Editing a Small Helical Binder Against a DUF3291 Domain Protein

Our target today is a DUF3291 domain-containing protein from Rhodobacterales, and the sequence may be just one domain of it. DUF stands for domain of unknown function, so the surface itself has to guide us.

Target sequence: MQLAQFNIGRLAYDLDDPRVADFVAGVDVLNRIAERSDGFVWKYETFAGGAVDEDVDDDPRIVVNLTVWESVATLRHYVWNTLHKHFLTRKGEWFEKLDRAHLVLWRVPTGHRPDLAEARGKLDRLRHLGASDAAFDWAWLDQDKRESA

The site lies mostly on helices. One stretch runs from D22 to R36, with S37 in the loop just after it; the other runs from N81 to W94. It mixes greasy residues (V29, I33, L83, F87, W94) with basic ones (R32, R36, K85, R90), a histidine at H86, two acids at D22 and D28, and two very small residues, A25 and G26.

The binder is a 67-residue minibinder. Its first and third helices face the target.

Starting binder: SENEALSPEELKIFFRVLAFLSKVEKSGEFEEEVDKLLDQIEGVEIRKEFKEFLKDFIKFYRKIRNQ

Predicted structure:
């Protein structure tokens, strides 16, 4: 089994706006670091304009990140060395305020490459049903005592 | 709800550091420029935990860049 990660946000400004230029440049750096990190498997091709074509809402300000990693441990190592898990809450001047979950993790069979529809379905499950073995977040994983129940 | 890992201002600083590293990555003076950045970070008035994160991140970036 491998680990999939998906996060989504909506920019407060158009992608080509100078007010998000540092964010756009920074995301490119983070993507290069991810691709060189131990345990990186695959990244969905993400344009700096956000999501693939018309699959969701054609909103040019929607940005997504969809990756697969060998394990939770390898993804955690990348996140803790580049971003604290709270960076993924998308606070600040670049994003519209988020009042719902915008990051989801789930396990996939080795060699499986999720598409945006699968990732969106996992996020919707997390939002409506809460964290579970089928779709979870970092808070769920940090509560290891759940495996005893 | 109030347990923020980074403030909006701290996040802006982090992405400025990323943009700078991208700019100097292919420079023949990369190590000198990174040392200057680390010295500058020491003098910035930011909370200790964030300062240590930036320094640790820059060390991690160097390691990844050399791969």
């Amino acid at each position: 089994m491998q680990l999939a990660q998906f996060n989504i946000g909506r920019l407060a400004y158009d992608l080509d706006d100078p007010r998000v230029a540092d964010f756009v440049a920074g995301v490119d750096v983070l993507n290069r670091i991810a691709e060189r990190s131990d345990g990186f498997v695959w990244k969905y091709e993400t344009f700096a304009g956000g999501a693939v074509d018309e699959d969701v809402d054609d909103d040019p300000r929607i940005v997504v990140n969809l990756t697969v990693w060998e394990s939770v441990a390898t993804l955690r190592h990348y996140v803790w060395n580049t971003l604290h898990k709270h960076f993924l809450t998308r606070k600040g001047e670049w994003f519209e305020k988020l009042d719902r979950a915008h990051l989801v993790l789930w396990r996939v069979p080795t060699g499986h490459r999720p598409d945006l529809a699968e990732a969106r379905g996992k996020l919707d499950r997390l939002r409506h049903l809460g964290a579970s073995d089928a779709a979870f977040d970092w808070a769920w994983l940090d509560q290891d005592k759940r495996e005893s129940a | 709800s109030e347990n923020e890992a980074l403030s909006p201002e701290e996040l802006k600083i982090f992405f400025r550091v990323l943009a700078f590293l991208s700019k100097v990555e292919k420079s023949g003076e990369f190590e000198e420029e990174v040392d200057k950045l680390l010295d500058q970070i020491e003098g910035v008035e930011i909370r200790k935990e964030f300062k240590e994160f930036l320094k640790d991140f820059i060390k991690f970036y160097r390691k990844i860049r050399n791969q």

A caution before we begin: every structure and every verdict here is computed, and no experiment stands behind any of them. Each candidate is compared with the parent, meaning the best design so far. Try to guess each result before I give it.

The first candidate is L6→M. In the parent, L6 sits in the binder's leading loop and packs against target F87. Relative to the parent, predicted binding stays about the same, so the parent stands. M6 now makes only light contact with H86. Both side chains are greasy and similar in size, which probably explains why so little changes.

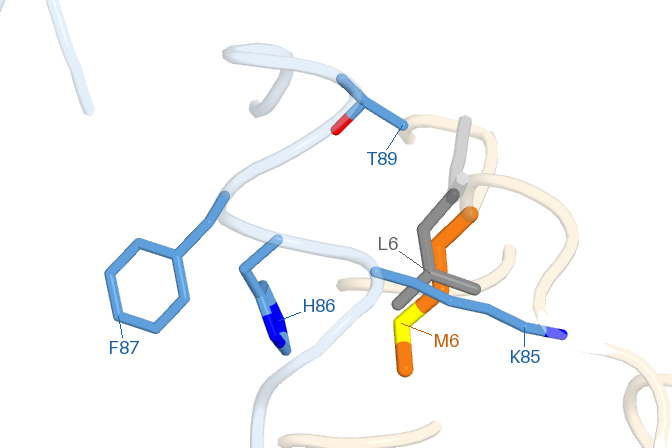
Close-up of L6→M, old side chain gray, new one orange, with target residues K85, H86, F87 and T89 in blue. Only one of the repeated predictions is pictured each time, with dashes for its possible hydrogen bonds; the text counts only contacts that most of the models share.

Next comes Q40→K, on the binder's second helix. Q40 has no steady contact with the target. According to the structural model, the swap leaves binding essentially unaffected, and the parent is kept. K40 doesn't reach the target either. A residue this far from the interface likely has little direct say in binding.

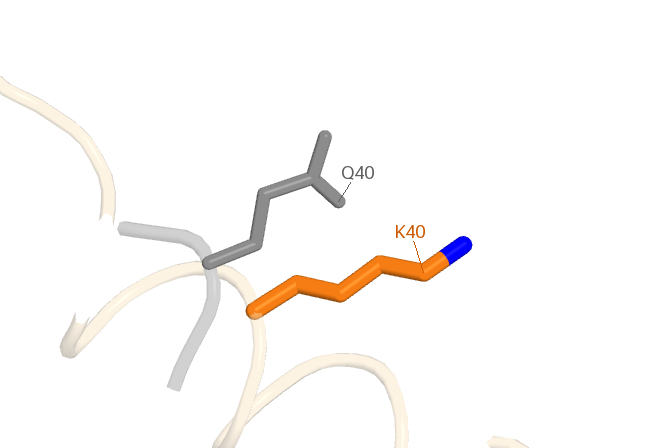
Close-up of Q40→K, with no target residue close enough to be drawn.

Now Y61→M, on helix 3. Y61 packs on target V29 and I33. The swap is predicted to destabilize the complex badly, and the parent stays. The model no longer settles on a clear way of docking, so there are no new contacts to read. Methionine is greasy too, but it lacks the aromatic ring, and that loss is the likely problem.

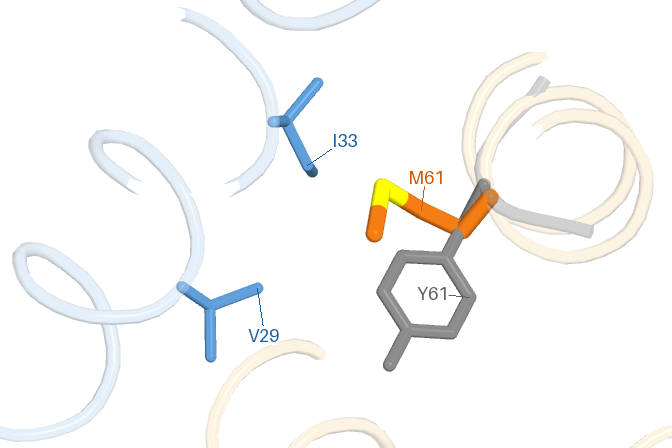
Close-up of Y61→M, laid onto the earlier design's pose, with target residues V29 and I33.

The next candidate combines three swaps: A5→G + L6→M + F14→K. A5 packs on H86 and L6 on F87, while F14, on helix 1, lightly touches L30, T82 and L83. Predicted binding is far weaker than the parent's, so none of the three is kept. The docking is too uncertain to give contacts. L6→M was harmless alone, so suspicion falls on the other two, perhaps on the charge that K14 brings to a greasy neighborhood. The trial can't separate them.

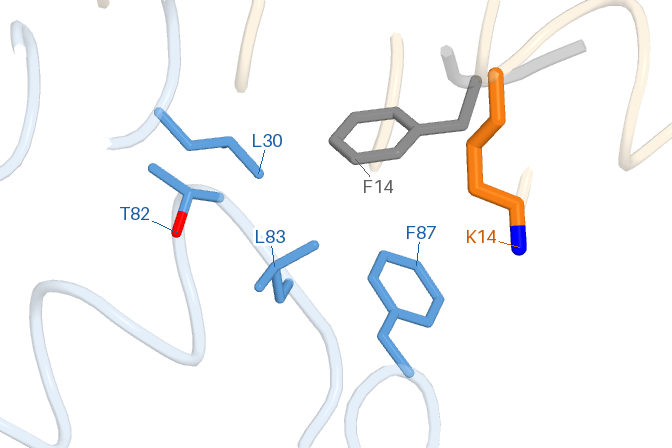
Close-up of F14→K, laid onto the earlier design's pose, with target residues L30, T82, L83 and F87.

Another triple: A5→T + L18→H + R65→Y. A5 packs on H86. L18, on helix 1, packs on G26, V29 and L30. R65, near the end of helix 3, just grazes R36. According to the structural model, this set greatly decreases binding, and the parent remains. Again no dependable interface forms. Histidine is more polar than leucine and may suit that greasy patch poorly, but three changes came together and the blame can't be assigned.

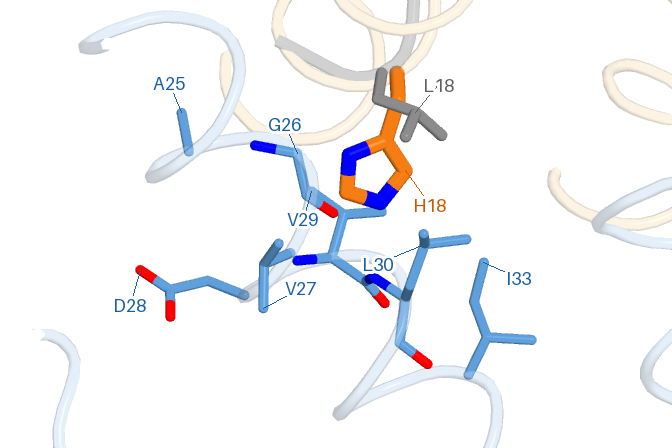
Close-up of L18→H, laid onto the earlier design's pose, with target residues A25, G26, V27, D28, V29, L30 and I33.

Next, E4→R + F53→V + F57→E. E4, in the leading loop, has no steady partner. On helix 3, F53 packs on T82 and L83, and F57 on I33 and T82. The combination is predicted to destabilize the complex, a plain loss if not among the largest, and the parent stays. The new contacts can't be read with confidence. Two aromatic rings go at once and one is replaced by a charge, which plausibly hurts, though the share of each swap is unknown.

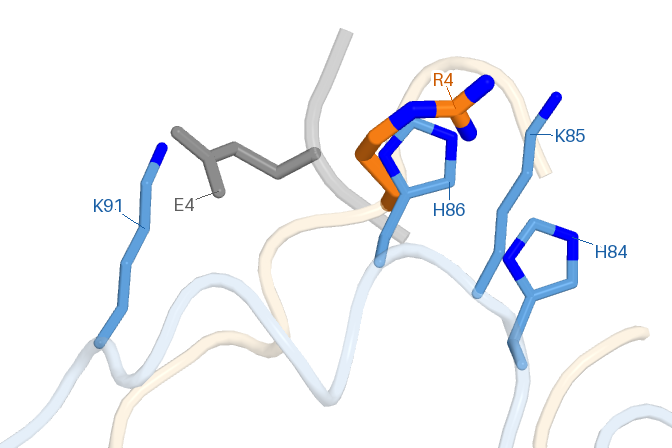
Close-up of E4→R, laid onto the earlier design's pose, with target residues H84, K85, H86 and K91.

Now A5→T + L11→E + I58→L. A5 packs on H86; L11, on helix 1, packs on W94; I58, on helix 3, has no steady contact with the target. Relative to the parent, predicted binding improves greatly, and all three swaps carry forward. The binder shifts in its docking. E11 packs on H86 and hydrogen-bonds to it, and L6, F14 and F15 now pack on H86 as well. T5 and L58 have no steady contact. S22 gives up its hydrogen bond to R32. A polar, acidic side chain beside a histidine is a reasonable match, but the three swaps arrived together, so E11 can't claim the credit. Notice too that A5→T sat in a losing set earlier and does no evident harm here.

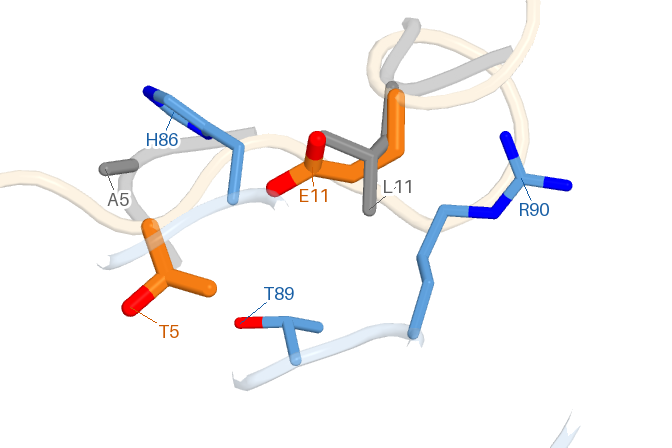
Close-up of L11→E and A5→T, with the old binder laid onto the new pose and target residues H86, T89 and R90.

On this new parent we try F15→V. F15, on helix 1, packs on D22, H86, F87, R90 and W94. According to the structural model, the swap decreases binding severely, and the parent is kept. V15 has no steady contact, the docking shifts, and L6 and F14 lose their packing on H86. Valine is smaller and has no ring, so it probably can't fill the space phenylalanine occupied.

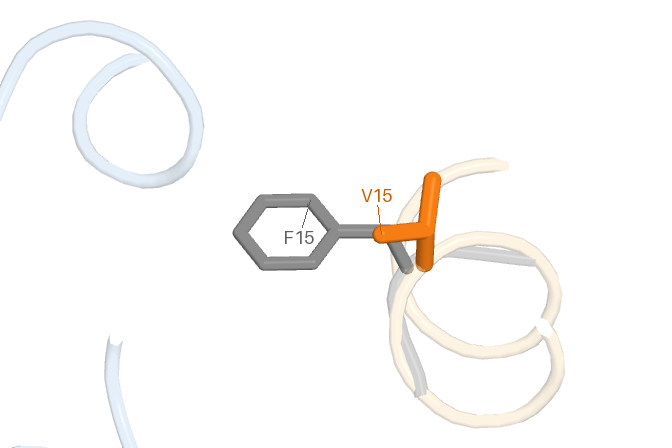
Close-up of F15→V, with the old binder laid onto the new pose and no target residue close enough to be drawn.

The next set is E2→F + I64→A + R65→L. E2, in the leading loop, has no steady contact; I64, on helix 3, packs on I33 and R36; R65 grazes R36. The combination is predicted to destabilize the complex strongly, so the parent stands. F2 brushes L83 and H86, and S1 and N3 gain contacts with W80. Meanwhile A64 only touches R36, and F14 and F57 lose packing. Shrinking isoleucine to alanine removes greasy surface, one likely cost among three entangled changes.

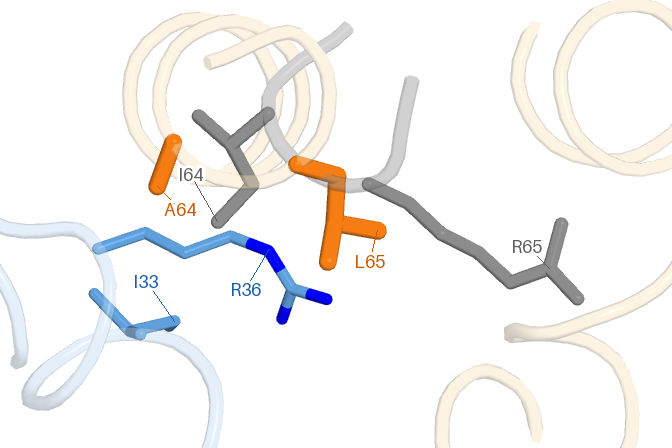
Close-up of I64→A and R65→L, with target residues I33 and R36.

Now a single swap, S22→Q. S22, on helix 1, packs on A25 and D28 and hydrogen-bonds to D28. Relative to the parent, predicted binding deteriorates sharply, and the parent stays. No clear docking emerges. Glutamine can also form hydrogen bonds, so its polarity is not the obvious fault; its larger size, next to a residue as small as A25, is the likelier one.

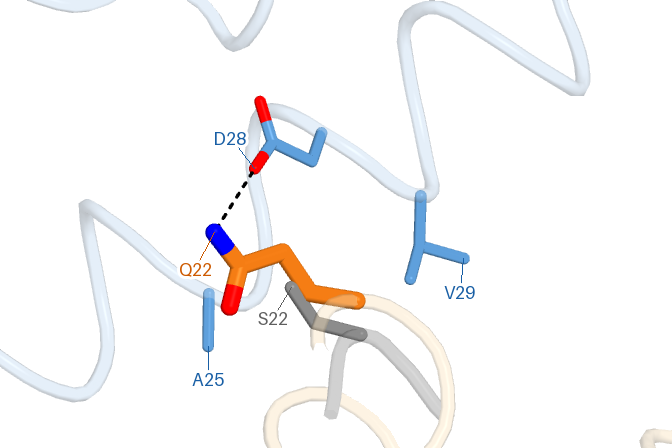
Close-up of S22→Q, with target residues A25, D28 and V29.

Back to position 11, with E11→Q. E11 packs on H86 and hydrogen-bonds to it. According to the structural model, binding is about as strong as before, and the parent is kept. Q11 has lighter contacts, with H86, T89 and R90. The two side chains are close in size and both polar, so a full negative charge seems not to be essential here.

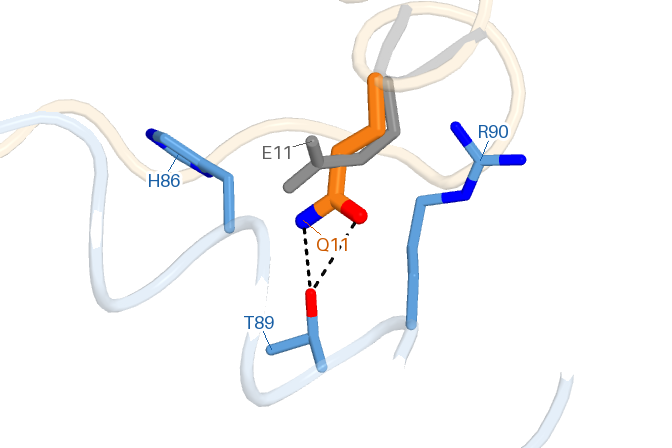
Close-up of E11→Q, with target residues H86, T89 and R90.

Next, E4→L. E4 has no steady contact in the parent. The swap is predicted to stabilize the complex, a plain gain, and L4 carries forward. The new leucine only brushes K85. That is too little contact to explain the improvement, so I'd leave the cause open.

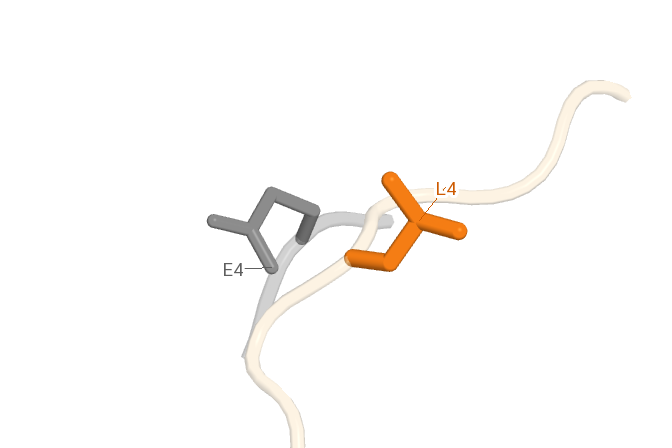
Close-up of E4→L, with no target residue close enough to be drawn.

With L4 in the parent, we take R65→Y. R65 packs on R36, even though the two carry like charges. Relative to the parent, binding is predicted to be far weaker, and the parent remains. Y65 has no steady contact. Elsewhere K26 gains a salt bridge with D28, Y61 packs on R32, and the backbone of Q67 hydrogen-bonds to R36, while S22 stops packing on D28. Losing the contact with R36 may matter, but the contacts don't fully account for so large a drop.

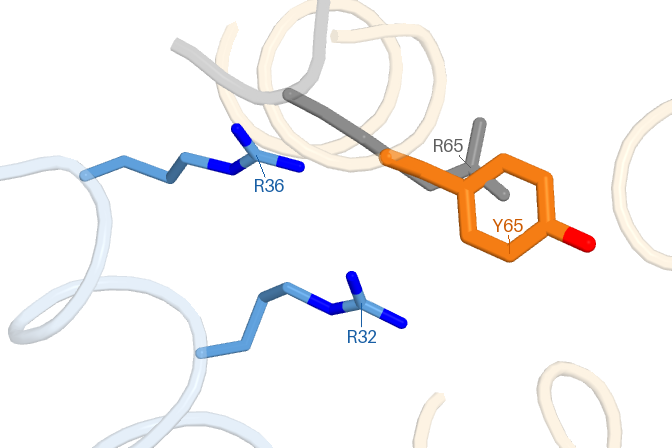
Close-up of R65→Y, with target residues R32 and R36.

Another triple: E25→L + F53→A + I64→R. E25, on helix 1, forms salt bridges with R32 and R36. F53 packs on H86, and I64 on R36. According to the structural model, binding falls heavily, and none of these is kept. No trustworthy contacts remain. The set removes an acid facing two arginines, removes a ring, and adds a positive charge near R36. Each could plausibly hurt, and we can't rank them.

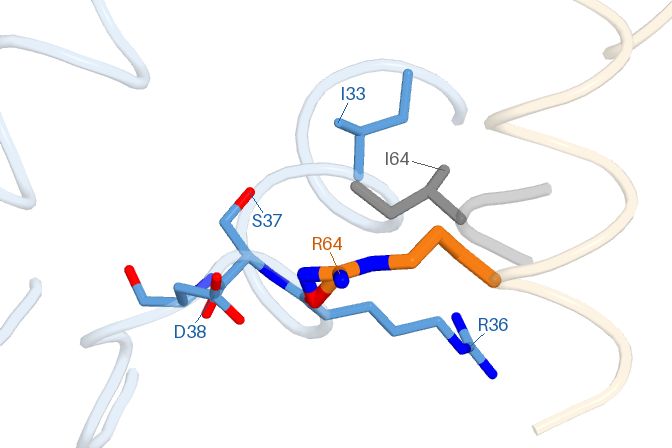
Close-up of I64→R, with target residues I33, R36, S37 and D38.

Then F14→H + F15→N + E25→D. F14 packs on L83 and H86. F15 packs on D22, G26, H86, F87, R90 and W94. E25 again pairs with R32 and R36. The combination is predicted to destabilize the complex severely, so the parent stands. The docking can't be pinned down. Asparagine is small and polar where F15 is large and greasy, a probable contributor, though not an isolated one.

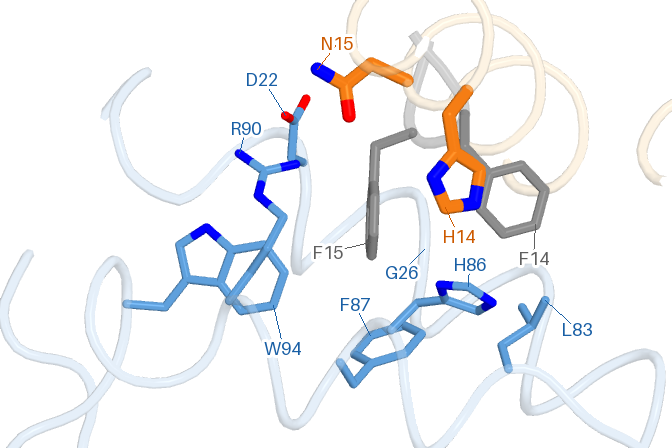
Close-up of F15→N and F14→H, laid onto the earlier design's pose, with target residues D22, G26, L83, H86, F87, R90 and W94.

Now F53→M alone. F53 packs on H86. Relative to the parent, predicted binding deteriorates greatly, and the parent is kept. M53 finds no steady contact, and L18 loses its packing on L83. Methionine keeps the greasiness but not the ring, so aromaticity seems to count at this position.

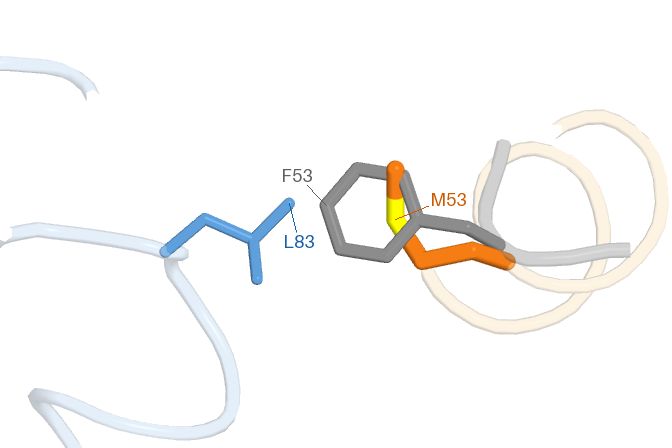
Close-up of F53→M, with the old binder laid onto the new pose and target residue L83.

Next, K12→Q + F15→R + I64→D. K12, on helix 1, lightly touches R90; F15 has the broad packing we've just seen; I64 packs on R36. According to the structural model, the set sharply decreases binding, and the parent stays. No reliable interface is left. Placing a positive charge at 15, close to R90, is a likely liability, but the other two swaps cloud the picture.

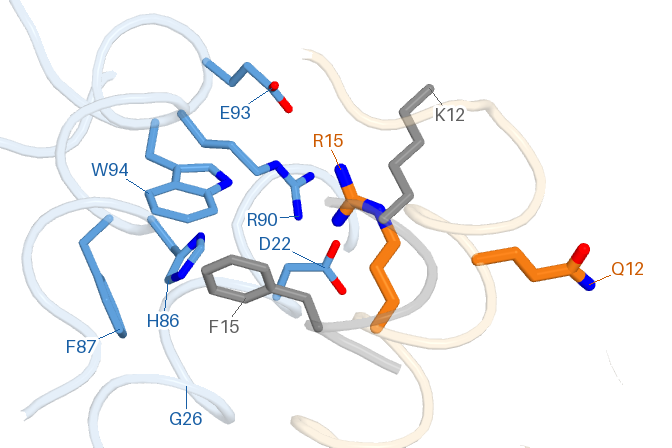
Close-up of F15→R and K12→Q, laid onto the earlier design's pose, with target residues D22, G26, H86, F87, R90, E93 and W94.

Now E11→D + Y61→L + I64→L. E11 packs on H86, T89 and R90 and hydrogen-bonds to H86. Y61 packs on V29 and I33 and hydrogen-bonds to R36. I64 packs on R36. The combination is predicted to destabilize the complex by a wide margin, and the parent remains. No clear contacts survive. Leucine at 61 has neither the ring nor the hydroxyl, a probable part of the loss, though the trial doesn't isolate it.

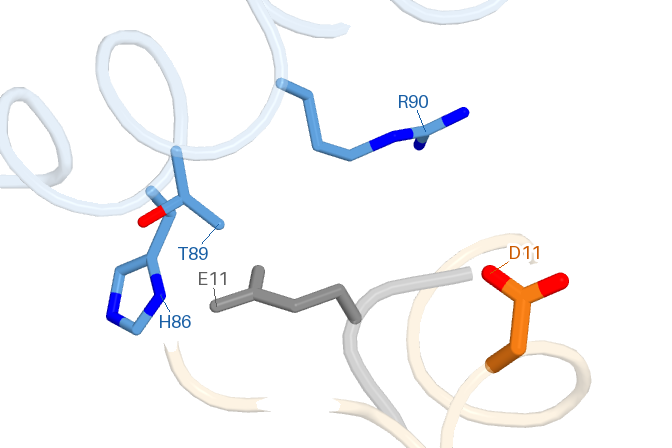
Close-up of E11→D, laid onto the earlier design's pose, with target residues H86, T89 and R90.

And R65→E. R65 packs on R36 with like charges close together. Relative to the parent, predicted binding weakens, a plain loss, and the parent is kept. Yet E65 does form a salt bridge with R36. On charge alone we'd expect a benefit, so the contacts don't explain this result.

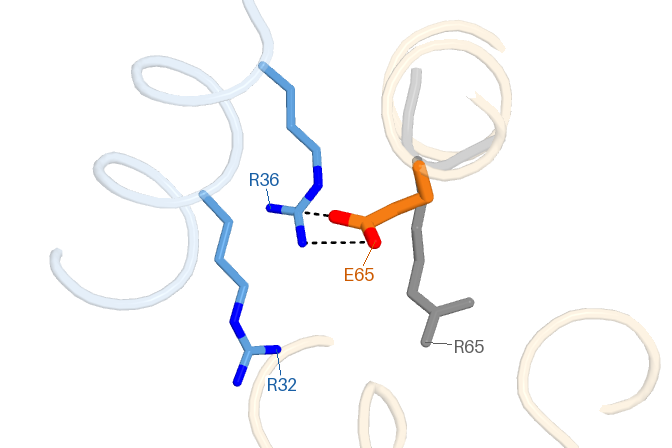
Close-up of R65→E, with target residues R32 and R36.

That was the last candidate. The best design overall is the parent that gained E4→L. It carries four changes from the start, E4→L + A5→T + L11→E + I58→L, and its predicted binding is far better than the starting design's.

Final binder: SENLTLSPEEEKIFFRVLAFLSKVEKSGEFEEEVDKLLDQIEGVEIRKEFKEFLKDFLKFYRKIRNQ

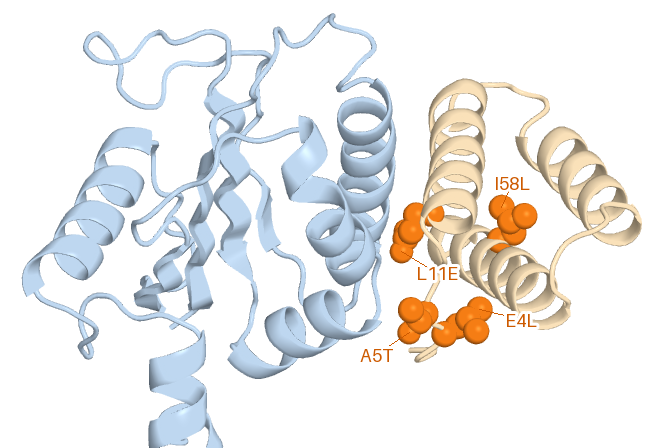
The whole final complex, target pale blue and binder pale orange, with the side chains that differ from the start shown as orange spheres.

So what does this target want from a binder, as far as the predictions go? They favor an aromatic, greasy core. At 15, phenylalanine reaches F87, W94 and H86; valine alone costs a great deal, and asparagine and arginine appear only in losing sets. At 61, tyrosine sits against V29 and I33; methionine alone fails badly, and leucine loses in company. At 53, phenylalanine is favored over methionine, with valine and alanine seen only in losing combinations.

Beside A25 and D28, the predictions favor a small side chain: serine at 22, not glutamine. Near H86, position 11 accepts glutamate or glutamine about equally; aspartate was tried only within a losing set.

Some lessons stay tentative. An acid at 25 makes sense opposite R32 and R36, and greasy residues at 14, 18 and 64 fit their surroundings, but those positions were changed only in combinations. At 65, arginine is favored over both tyrosine and glutamate, for reasons the contacts don't make clear. At 4, leucine is favored over glutamate, also without a full explanation. Position 6 tolerates leucine or methionine, and 40 tolerates glutamine or lysine.

What to avoid, then, is trimming the aromatic rings, crowding the small residues around A25, or trusting a new salt bridge to guarantee a gain. R65→E makes one, and is still predicted to bind less well.